Shaping a minibinder for a PTS system IIA component

The starting design is a minibinder of 67 residues, folded into three helices. It lies against its target, a Glc family PTS system IIA component from Lactobacillales, mainly through its second helix and the loop that follows, with the first helix alongside. Every pose, contact and binding effect we discuss comes from structure-based prediction, and none has been measured.

The target sequence is: MGLFDFLKGKDKNSSQETKEGKVYSPVNGKLVAIDEVADPVFSQKMMGDGFAVIPTDGDIYSPVDGKVMSVFPTKHAVGIAMDNGVEVLVHMGLDTVELEGKPFTTTVTEGQEVTKDTKISTVDLEALAAAEKDNAMVVVFTNMDKVGSFDMIDSGSTVTAAGDIGSVTAK

The starting binder is: MTKTEKFYISQKEREKNLEEEVDILEKQGDKSPRYKSLKRELYRTRDYIEFLSKLNPKMEKIYRENQ

Computed backbone of the complex, before any changes:
Amino acid sequence: MGLFDFLKGKDKNSSQETKEGKVYSPVNGKLVAIDEVADPVFSQKMMGDGFAVIPTDGDIYSPVDGKVMSVFPTKHAVGIAMDNGVEVLVHMGLDTVELEGKPFTTTVTEGQEVTKDTKISTVDLEALAAAEKDNAMVVVFTNMDKVGSFDMIDSGSTVTAAGDIGSVTAK
Amino acid sequence: MTKTEKFYISQKEREKNLEEEVDILEKQGDKSPRYKSLKRELYRTRDYIEFLSKLNPKMEKIYRENQ
Repeated sequence: MGLFDFLKGKDKNSSQETKEGKVYSPVNGKLVAIDEVADPVFSQKMMGDGFAVIPTDGDIYSPVDGKVMSVFPTKHAVGIAMDNGVEVLVHMGLDTVELEGKPFTTTVTEGQEVTKDTKISTVDLEALAAAEKDNAMVVVFTNMDKVGSFDMIDSGSTVTAAGDIGSVTAK
Repeated sequence: MTKTEKFYISQKEREKNLEEEVDILEKQGDKSPRYKSLKRELYRTRDYIEFLSKLNPKMEKIYRENQ
């Protein structure tokens, strides 16, 4: 078996049933570790492990390749299922549920296949600021019983939408 | 039980308590800073509950089994 056969077989035969899933930044901004988020429920990982990005603009993309499982009625959050069984929620801003969807324009629907290049929302960051809301874009893995590991690049980095953050591996 | 599952149960109980207290205050026409704080806390608690339950329908089953 040659080198090309090995590489092709390894890529095609992700025999762990695609256990490793790539994770990307949903937005242009500054990467922060989940423990730096200004909401103790998120920062103490009560919602799961993850990260956040402090955005420079409001064009929000899927942080994973997968399928949209939910769009919240108040449009502040979107749920996405990865092929490896990890469930991802994107929570746009902190304490934004009470804004009843006004800052958010959802650009996906439930059941839609998405990639790192699929826009999921446009967020009016100026509206968040006027309402005195923290604009952190939070990404969490909500079914931690299915998560074996999450590895990410160092926090504090400037990141771009669809840029590499790391990977989450299913059990 | 996972940390997240335990948290879900606690938030369901918190929601019940907050709903009762907020309902009493609303029926009284209370608009105080305390009422406003409790109402915001209720919104926040409901958000956490919905956030955890949207992709993981097992959360409702786990809660019911721990009543």

In the middle of the interface, binder Asp47 hydrogen bonds to target His76 and His91, while binder Phe51 sits in a largely hydrophobic patch that includes target Phe42, Phe72 and Leu89. From the first helix, Phe7 rests on target Val41, Met46 and Met47. Around the edge, the binder's Arg40, Arg44 and Lys58 pair with the target's Glu98, Asp95 and Asp145, respectively. Mutations are always in the binder, and each variant is compared with its parent, the best design up to that point.

We begin with Y43I and K54R together, and predicted affinity increases. Ile43, on the second helix, lies against target Glu98 just as the tyrosine does. In the loop, Arg54 keeps the lysine's contacts with target Ser70 and Phe72, and adds a hydrogen bond to Ser70 and a salt bridge to Glu110. Arginine's longer reach may help, though we cannot divide the credit. This variant becomes the parent.

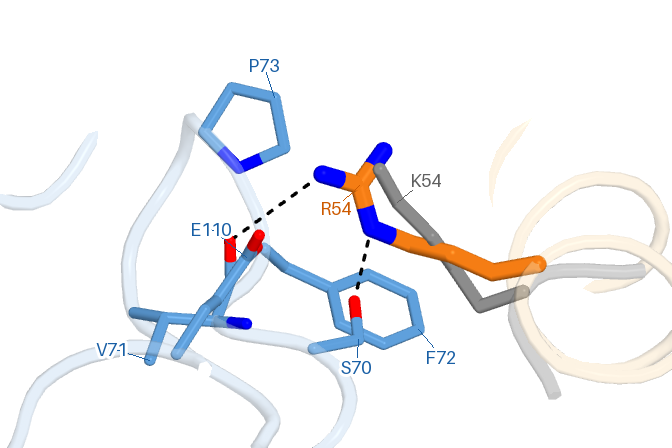
K54R beside target Ser70, Phe72 and Glu110, with the old side chain in gray, the new one in orange and the target's residues in blue. Dashes in these pictures mark polar contacts in a single prediction; the text follows the consensus of the predictions, so the two can differ.

Pairing F7L with L55W makes the modelled interaction much weaker. Leu7 no longer reaches target Val41, and binder Thr4 loses its hydrogen bond to the backbone of target Met46. In the loop, Trp55 retains the leucine's contacts with target Met69, Gly79 and Glu87 and extends to Leu89 and Thr142. Touching more of the target does not rescue the pair, and either mutation could be costly.

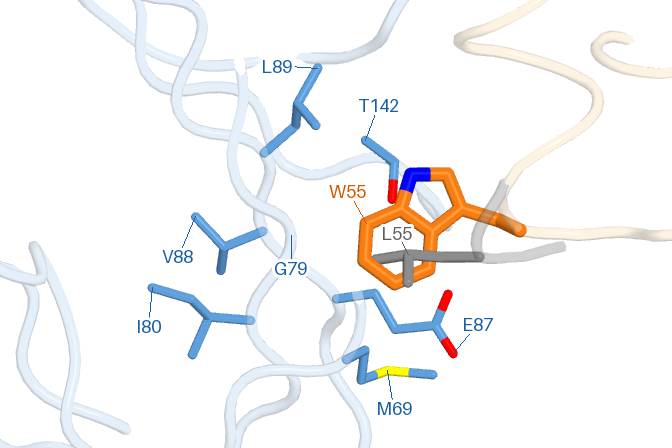
L55W among target Met69, Gly79, Glu87, Leu89 and Thr142.

T4I, in the first helix, underperforms in silico. Threonine hydrogen bonds to the backbone of target Met46, whereas isoleucine, with no hydroxyl, leans on target Met47, Gly48 and Met144. The added packing seems a poor exchange for a polar contact that could help position the helix.

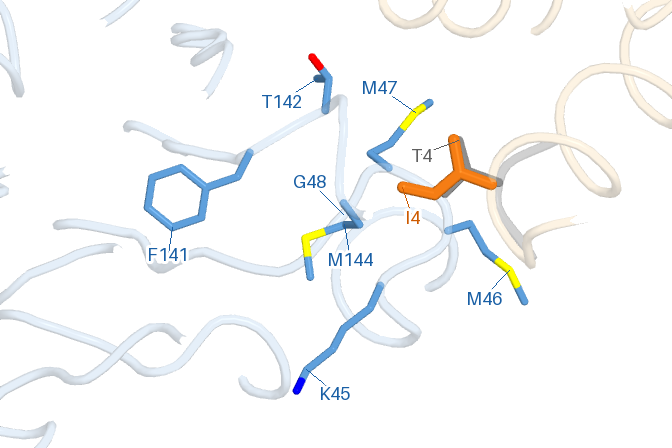
T4I near target Met46, Met47, Gly48 and Met144.

With I43F and Y48N, both on the second helix, predicted affinity decreases. Phe43 leaves target Glu98 and only grazes Val97. Tyr48 hydrogen bonds to target Asp39 and covers Val41 and Met47, but the shorter asparagine keeps only Met47. Both positions give something up, so neither can be singled out.

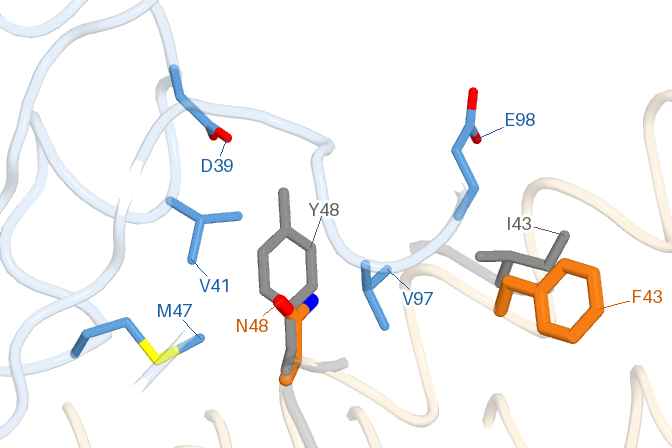
Y48N and I43F with target Asp39, Val41, Met47, Val97 and Glu98.

D47L is predicted to be severely damaging. Leucine still touches target Val97, but it cannot accept hydrogen bonds, and the links to His76 and His91 disappear. Along the same helix, binder Arg40 and Ile43 let go of target Glu98, and Tyr48 of Asp39. Small gains elsewhere do not compensate, which suggests that the aspartate holds the whole helix in place.

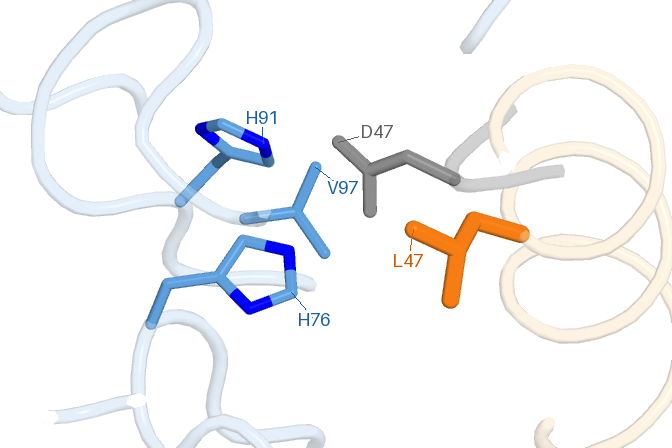
D47L facing target His76, His91 and Val97.

The combination of R40Q and Y48R is predicted to be tolerated, with no clear change. Gln40 replaces the salt bridge to target Glu98 with a hydrogen bond, and binder Arg44 picks up a salt bridge to that glutamate. Arg48 loses the bond to target Asp39, but its long side chain still covers Val41 and Met47. We keep the parent.

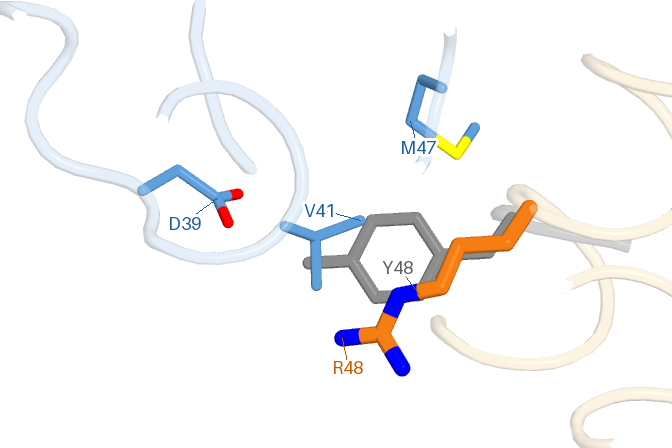
Y48R alongside target Asp39, Val41 and Met47.

L55Y leaves the binder less likely to bind, by the model. The tyrosine abandons the leucine's site on target Met69, Gly79 and Glu87, lying against Ser70 and hydrogen bonding to Glu110 instead. Binder Arg54 loses its own hold on Ser70. A rigid ring apparently fits this site poorly and competes with its neighbour.

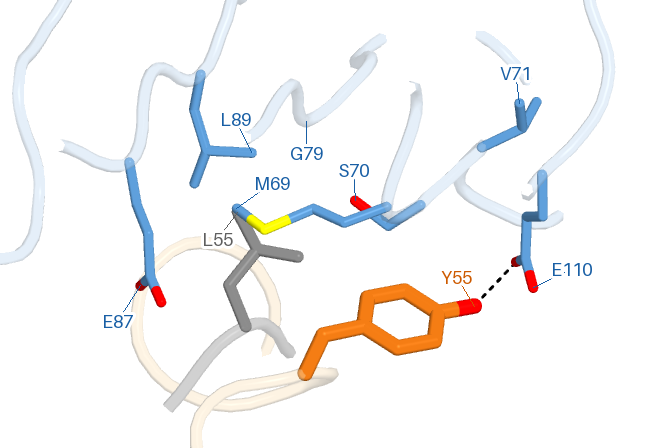
L55Y with target Met69, Ser70, Gly79, Glu87 and Glu110.

When I43R is combined with D47Y, predicted affinity drops sharply. Arg43 finds no stable partner. Tyr47 keeps the hydrogen bonds to both target histidines, yet binder Arg40, Glu50 and Phe51 lose contacts with target Glu98, Phe72 and Phe42, respectively. The bulky ring may push the helix out of position, although Arg43 could share the blame. Preserving those hydrogen bonds is not enough here.

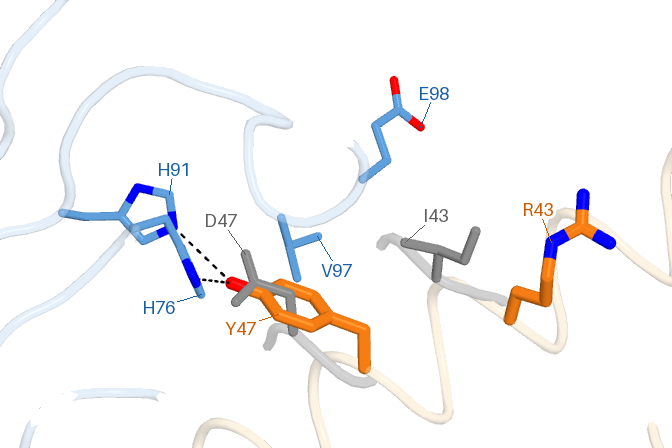
D47Y and I43R near target His76, His91, Val97 and Glu98.

E13A with R54K performs about the same as the parent in silico, and is not carried forward. Position 13, in the first helix, has no lasting contact with the target either way. Returning to Lys54 removes the hydrogen bond to target Ser70 and the salt bridge to Glu110, while the packing on Ser70 and Phe72 remains. So the arginine's extra polar contacts may be worth less than they look.

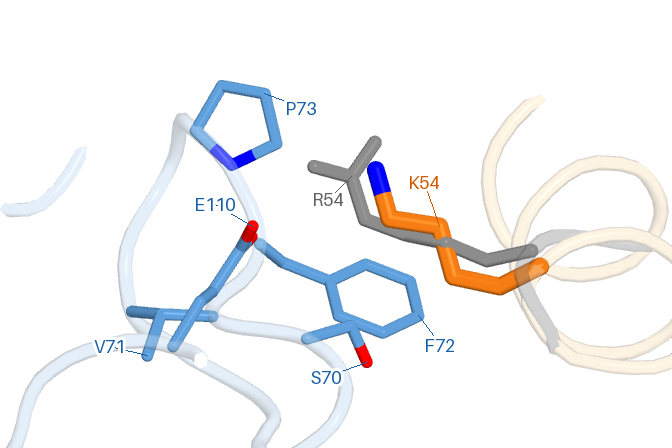
R54K beside target Ser70, Phe72 and Glu110.

E50D together with L55M is predicted to be advantageous. Asp50, on the second helix, touches target Phe72 as the glutamate does. Met55 keeps the leucine's contacts and also reaches target Ile80, Ala81 and Leu89. A slender, flexible side chain plausibly follows this surface of strands better than a ring does, but the shorter acid may contribute too. Both mutations pass into the new parent.

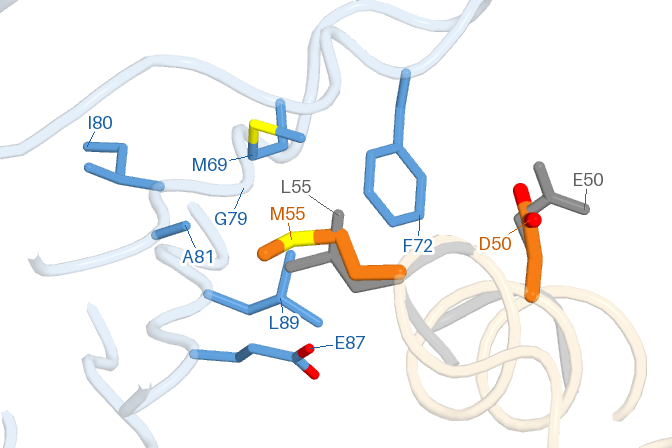
L55M and E50D with target Met69, Phe72, Gly79, Ile80, Ala81, Glu87 and Leu89.

R40Q on its own leaves predicted affinity essentially unchanged. Glutamine gives up the salt bridge and scarcely meets target Glu98, but it also removes a positive charge from the vicinity of target Lys133. Those effects may cancel. Arg40 stays.

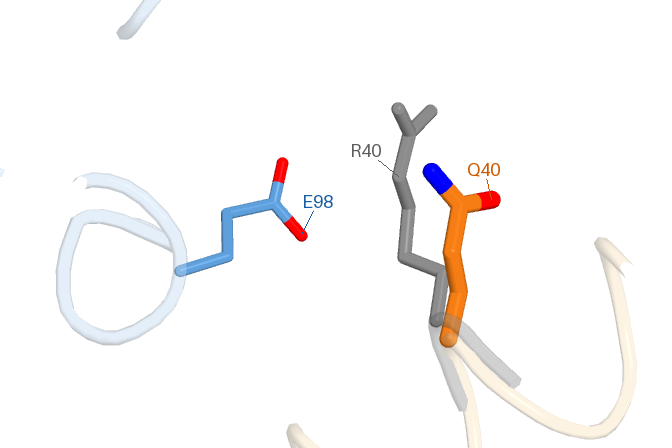
R40Q next to target Glu98.

Now we take F7L alone, and the modelled interaction gets weaker. Leucine holds target Met46 and Met47 but again misses Val41. Binder Thr4 loses its backbone hydrogen bond, and binder Lys58 its salt bridge to target Asp145. The larger ring seems to seat the first helix better, and its removal probably explains part of the earlier decline with L55W.

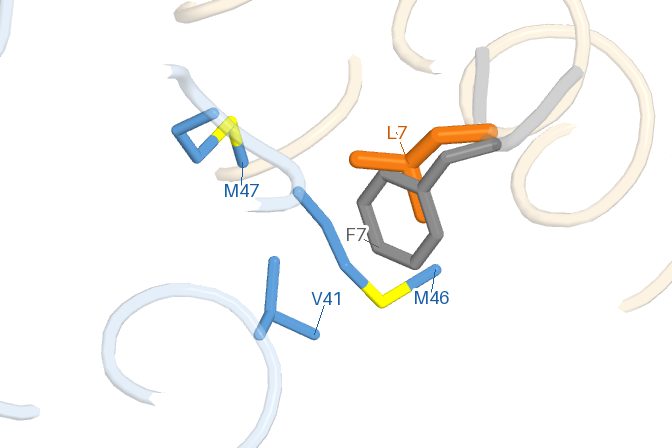
F7L against target Val41, Met46 and Met47.

D47P makes the design far less likely to bind, by the model. Proline retains only target Val97 and bonds to neither histidine, while binder Asp50 and Phe51 slip off target Phe72 and Phe42, respectively. Proline also lacks the backbone hydrogen that a helix relies on, so the cost may be structural as well as chemical.

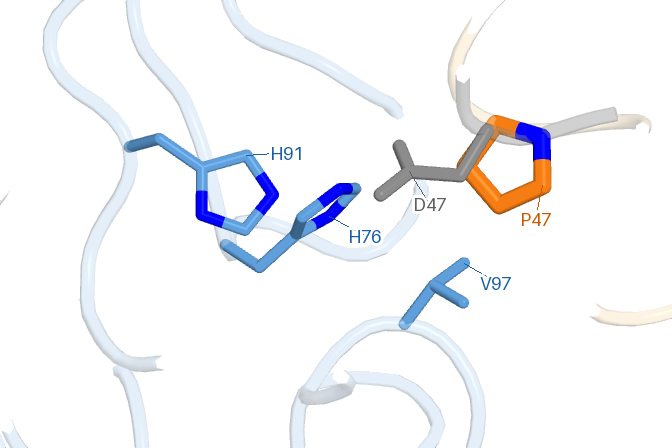
D47P facing target His76, His91 and Val97.

For K3F, near the start of the first helix, predicted affinity falls. Phenylalanine still rests on target Met46 but cannot reproduce the lysine's hydrogen bond to the backbone of Gln44. Binder Thr4 loses its backbone bond too, and Phe51 sheds some packing. As at position 4, a polar side chain seems the better match for the target's backbone.

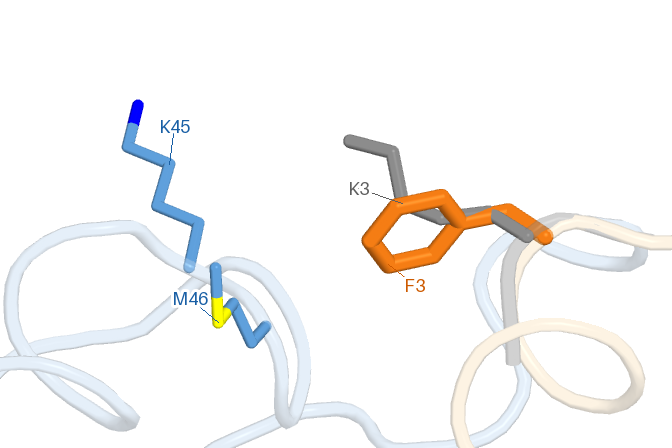
K3F near target Lys45 and Met46, with the old binder laid onto the new pose.

A variant carrying K3T and R40Y underperforms badly in silico. Thr3 loses the bond to target Gln44 and hardly reaches Met46. Tyr40 trades the salt bridge with target Glu98 for packing there and a hydrogen bond to Asp95. Since glutamine at position 40 is tolerated, the loss of Lys3 is a natural suspect, but the tyrosine's bulk could also matter.

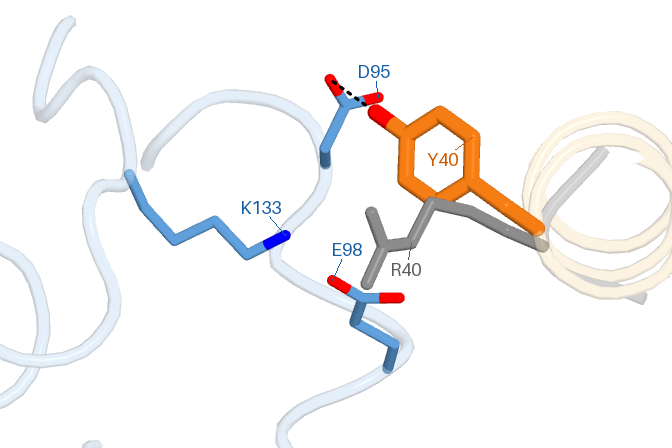
R40Y among target Asp95, Glu98 and Lys133.

With F51S, the modelled interaction gets much stronger. Phenylalanine packs broadly, against target Phe42, Met47, Phe72, Leu89, His91 and Thr142 among others, while serine merely brushes part of that patch. Binder Arg54 and Met55 lose a little packing as well. The contacts do not explain this result. Perhaps the ring crowds the centre of the interface, but that is conjecture. The serine variant becomes the parent.

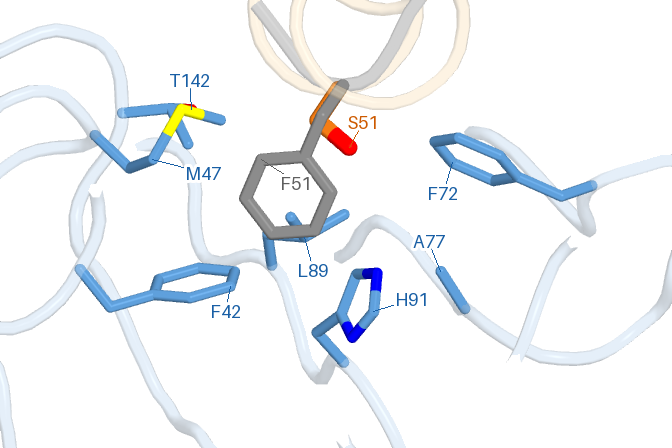
F51S amid target Phe42, Met47, Phe72, Leu89, His91 and Thr142.

F7G with K58E is predicted to be damaging. Glycine, which also tends to destabilize helices, leaves only a faint contact with target Met46, and binder Lys3 stops packing on that methionine. On the third helix, Glu58 reverses the charge that pairs with target Asp145 and finds no other partner. Either loss could account for the decline.

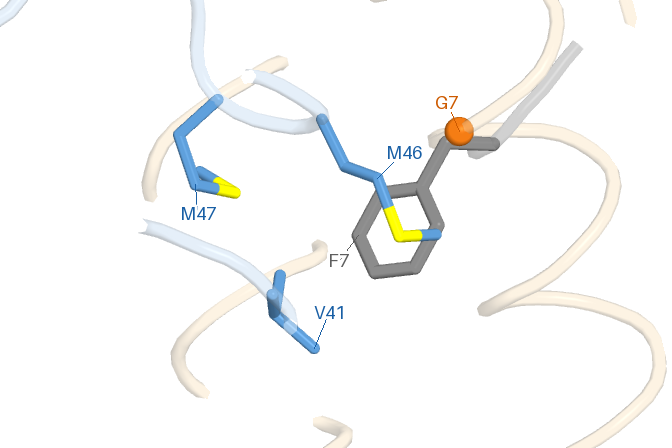
F7G near target Val41, Met46 and Met47.

Y48R by itself is predicted to be neutral, so Tyr48 remains. Arginine again covers target Val41 and Met47 without hydrogen bonding to Asp39. Taken with the asparagine variant, this suggests that enough length to cover the hydrophobic patch matters more than the bond.

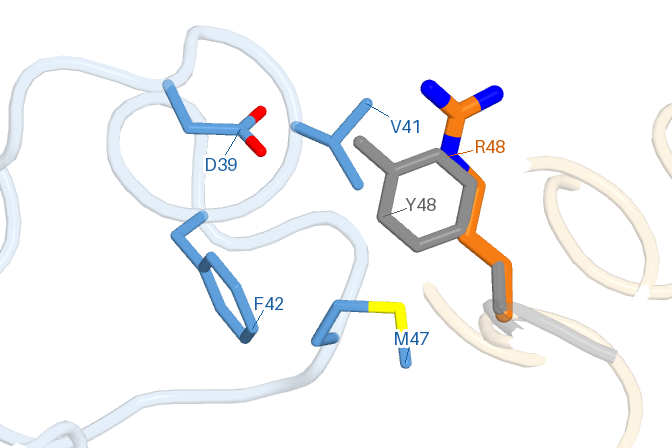
Y48R beside target Asp39, Val41, Phe42 and Met47.

The best design overall carries Y43I, E50D, F51S, K54R and L55M. It far outperforms the starting design in silico, and its interface is predicted with confidence.

Its sequence is: MTKTEKFYISQKEREKNLEEEVDILEKQGDKSPRYKSLKRELIRTRDYIDSLSRMNPKMEKIYRENQ

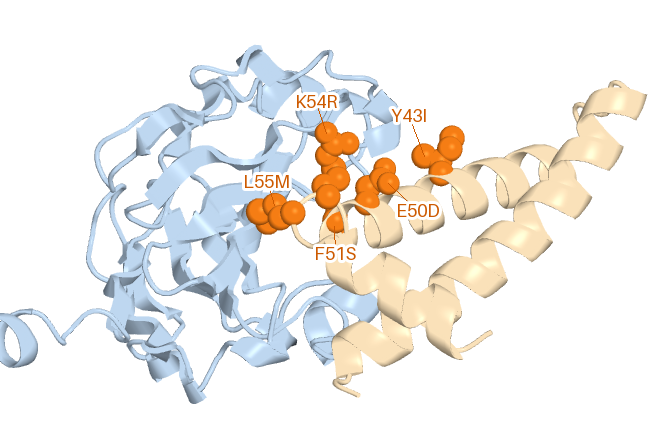
The final complex, with the target in pale blue, the binder in pale orange and the side chains that differ from the start as orange spheres.

So what does this target want? The predictions favor a compact, polar aspartate at binder position 47, facing target His76 and His91, and a small serine over phenylalanine at 51. On the first helix, they favor Phe7 across target Val41, Met46 and Met47, with Lys3 and Thr4 available to bond to the target's backbone, although the Thr4 bond is not evident in the final model. Position 48 does well with a long side chain, tyrosine or arginine. Position 55 suits a flexible aliphatic one, with methionine favored in the company of Asp50.

The edges look more forgiving, since position 40 accepts glutamine and position 54 appears to take lysine or arginine. Ile43 and Lys58 are reasonable to keep, though neither is tested alone. The predictions argue against replacing Asp47, shrinking Phe7, making positions 3 and 4 hydrophobic, or putting an aromatic ring at 55. They also caution us against judging a side chain by how much of the target it touches.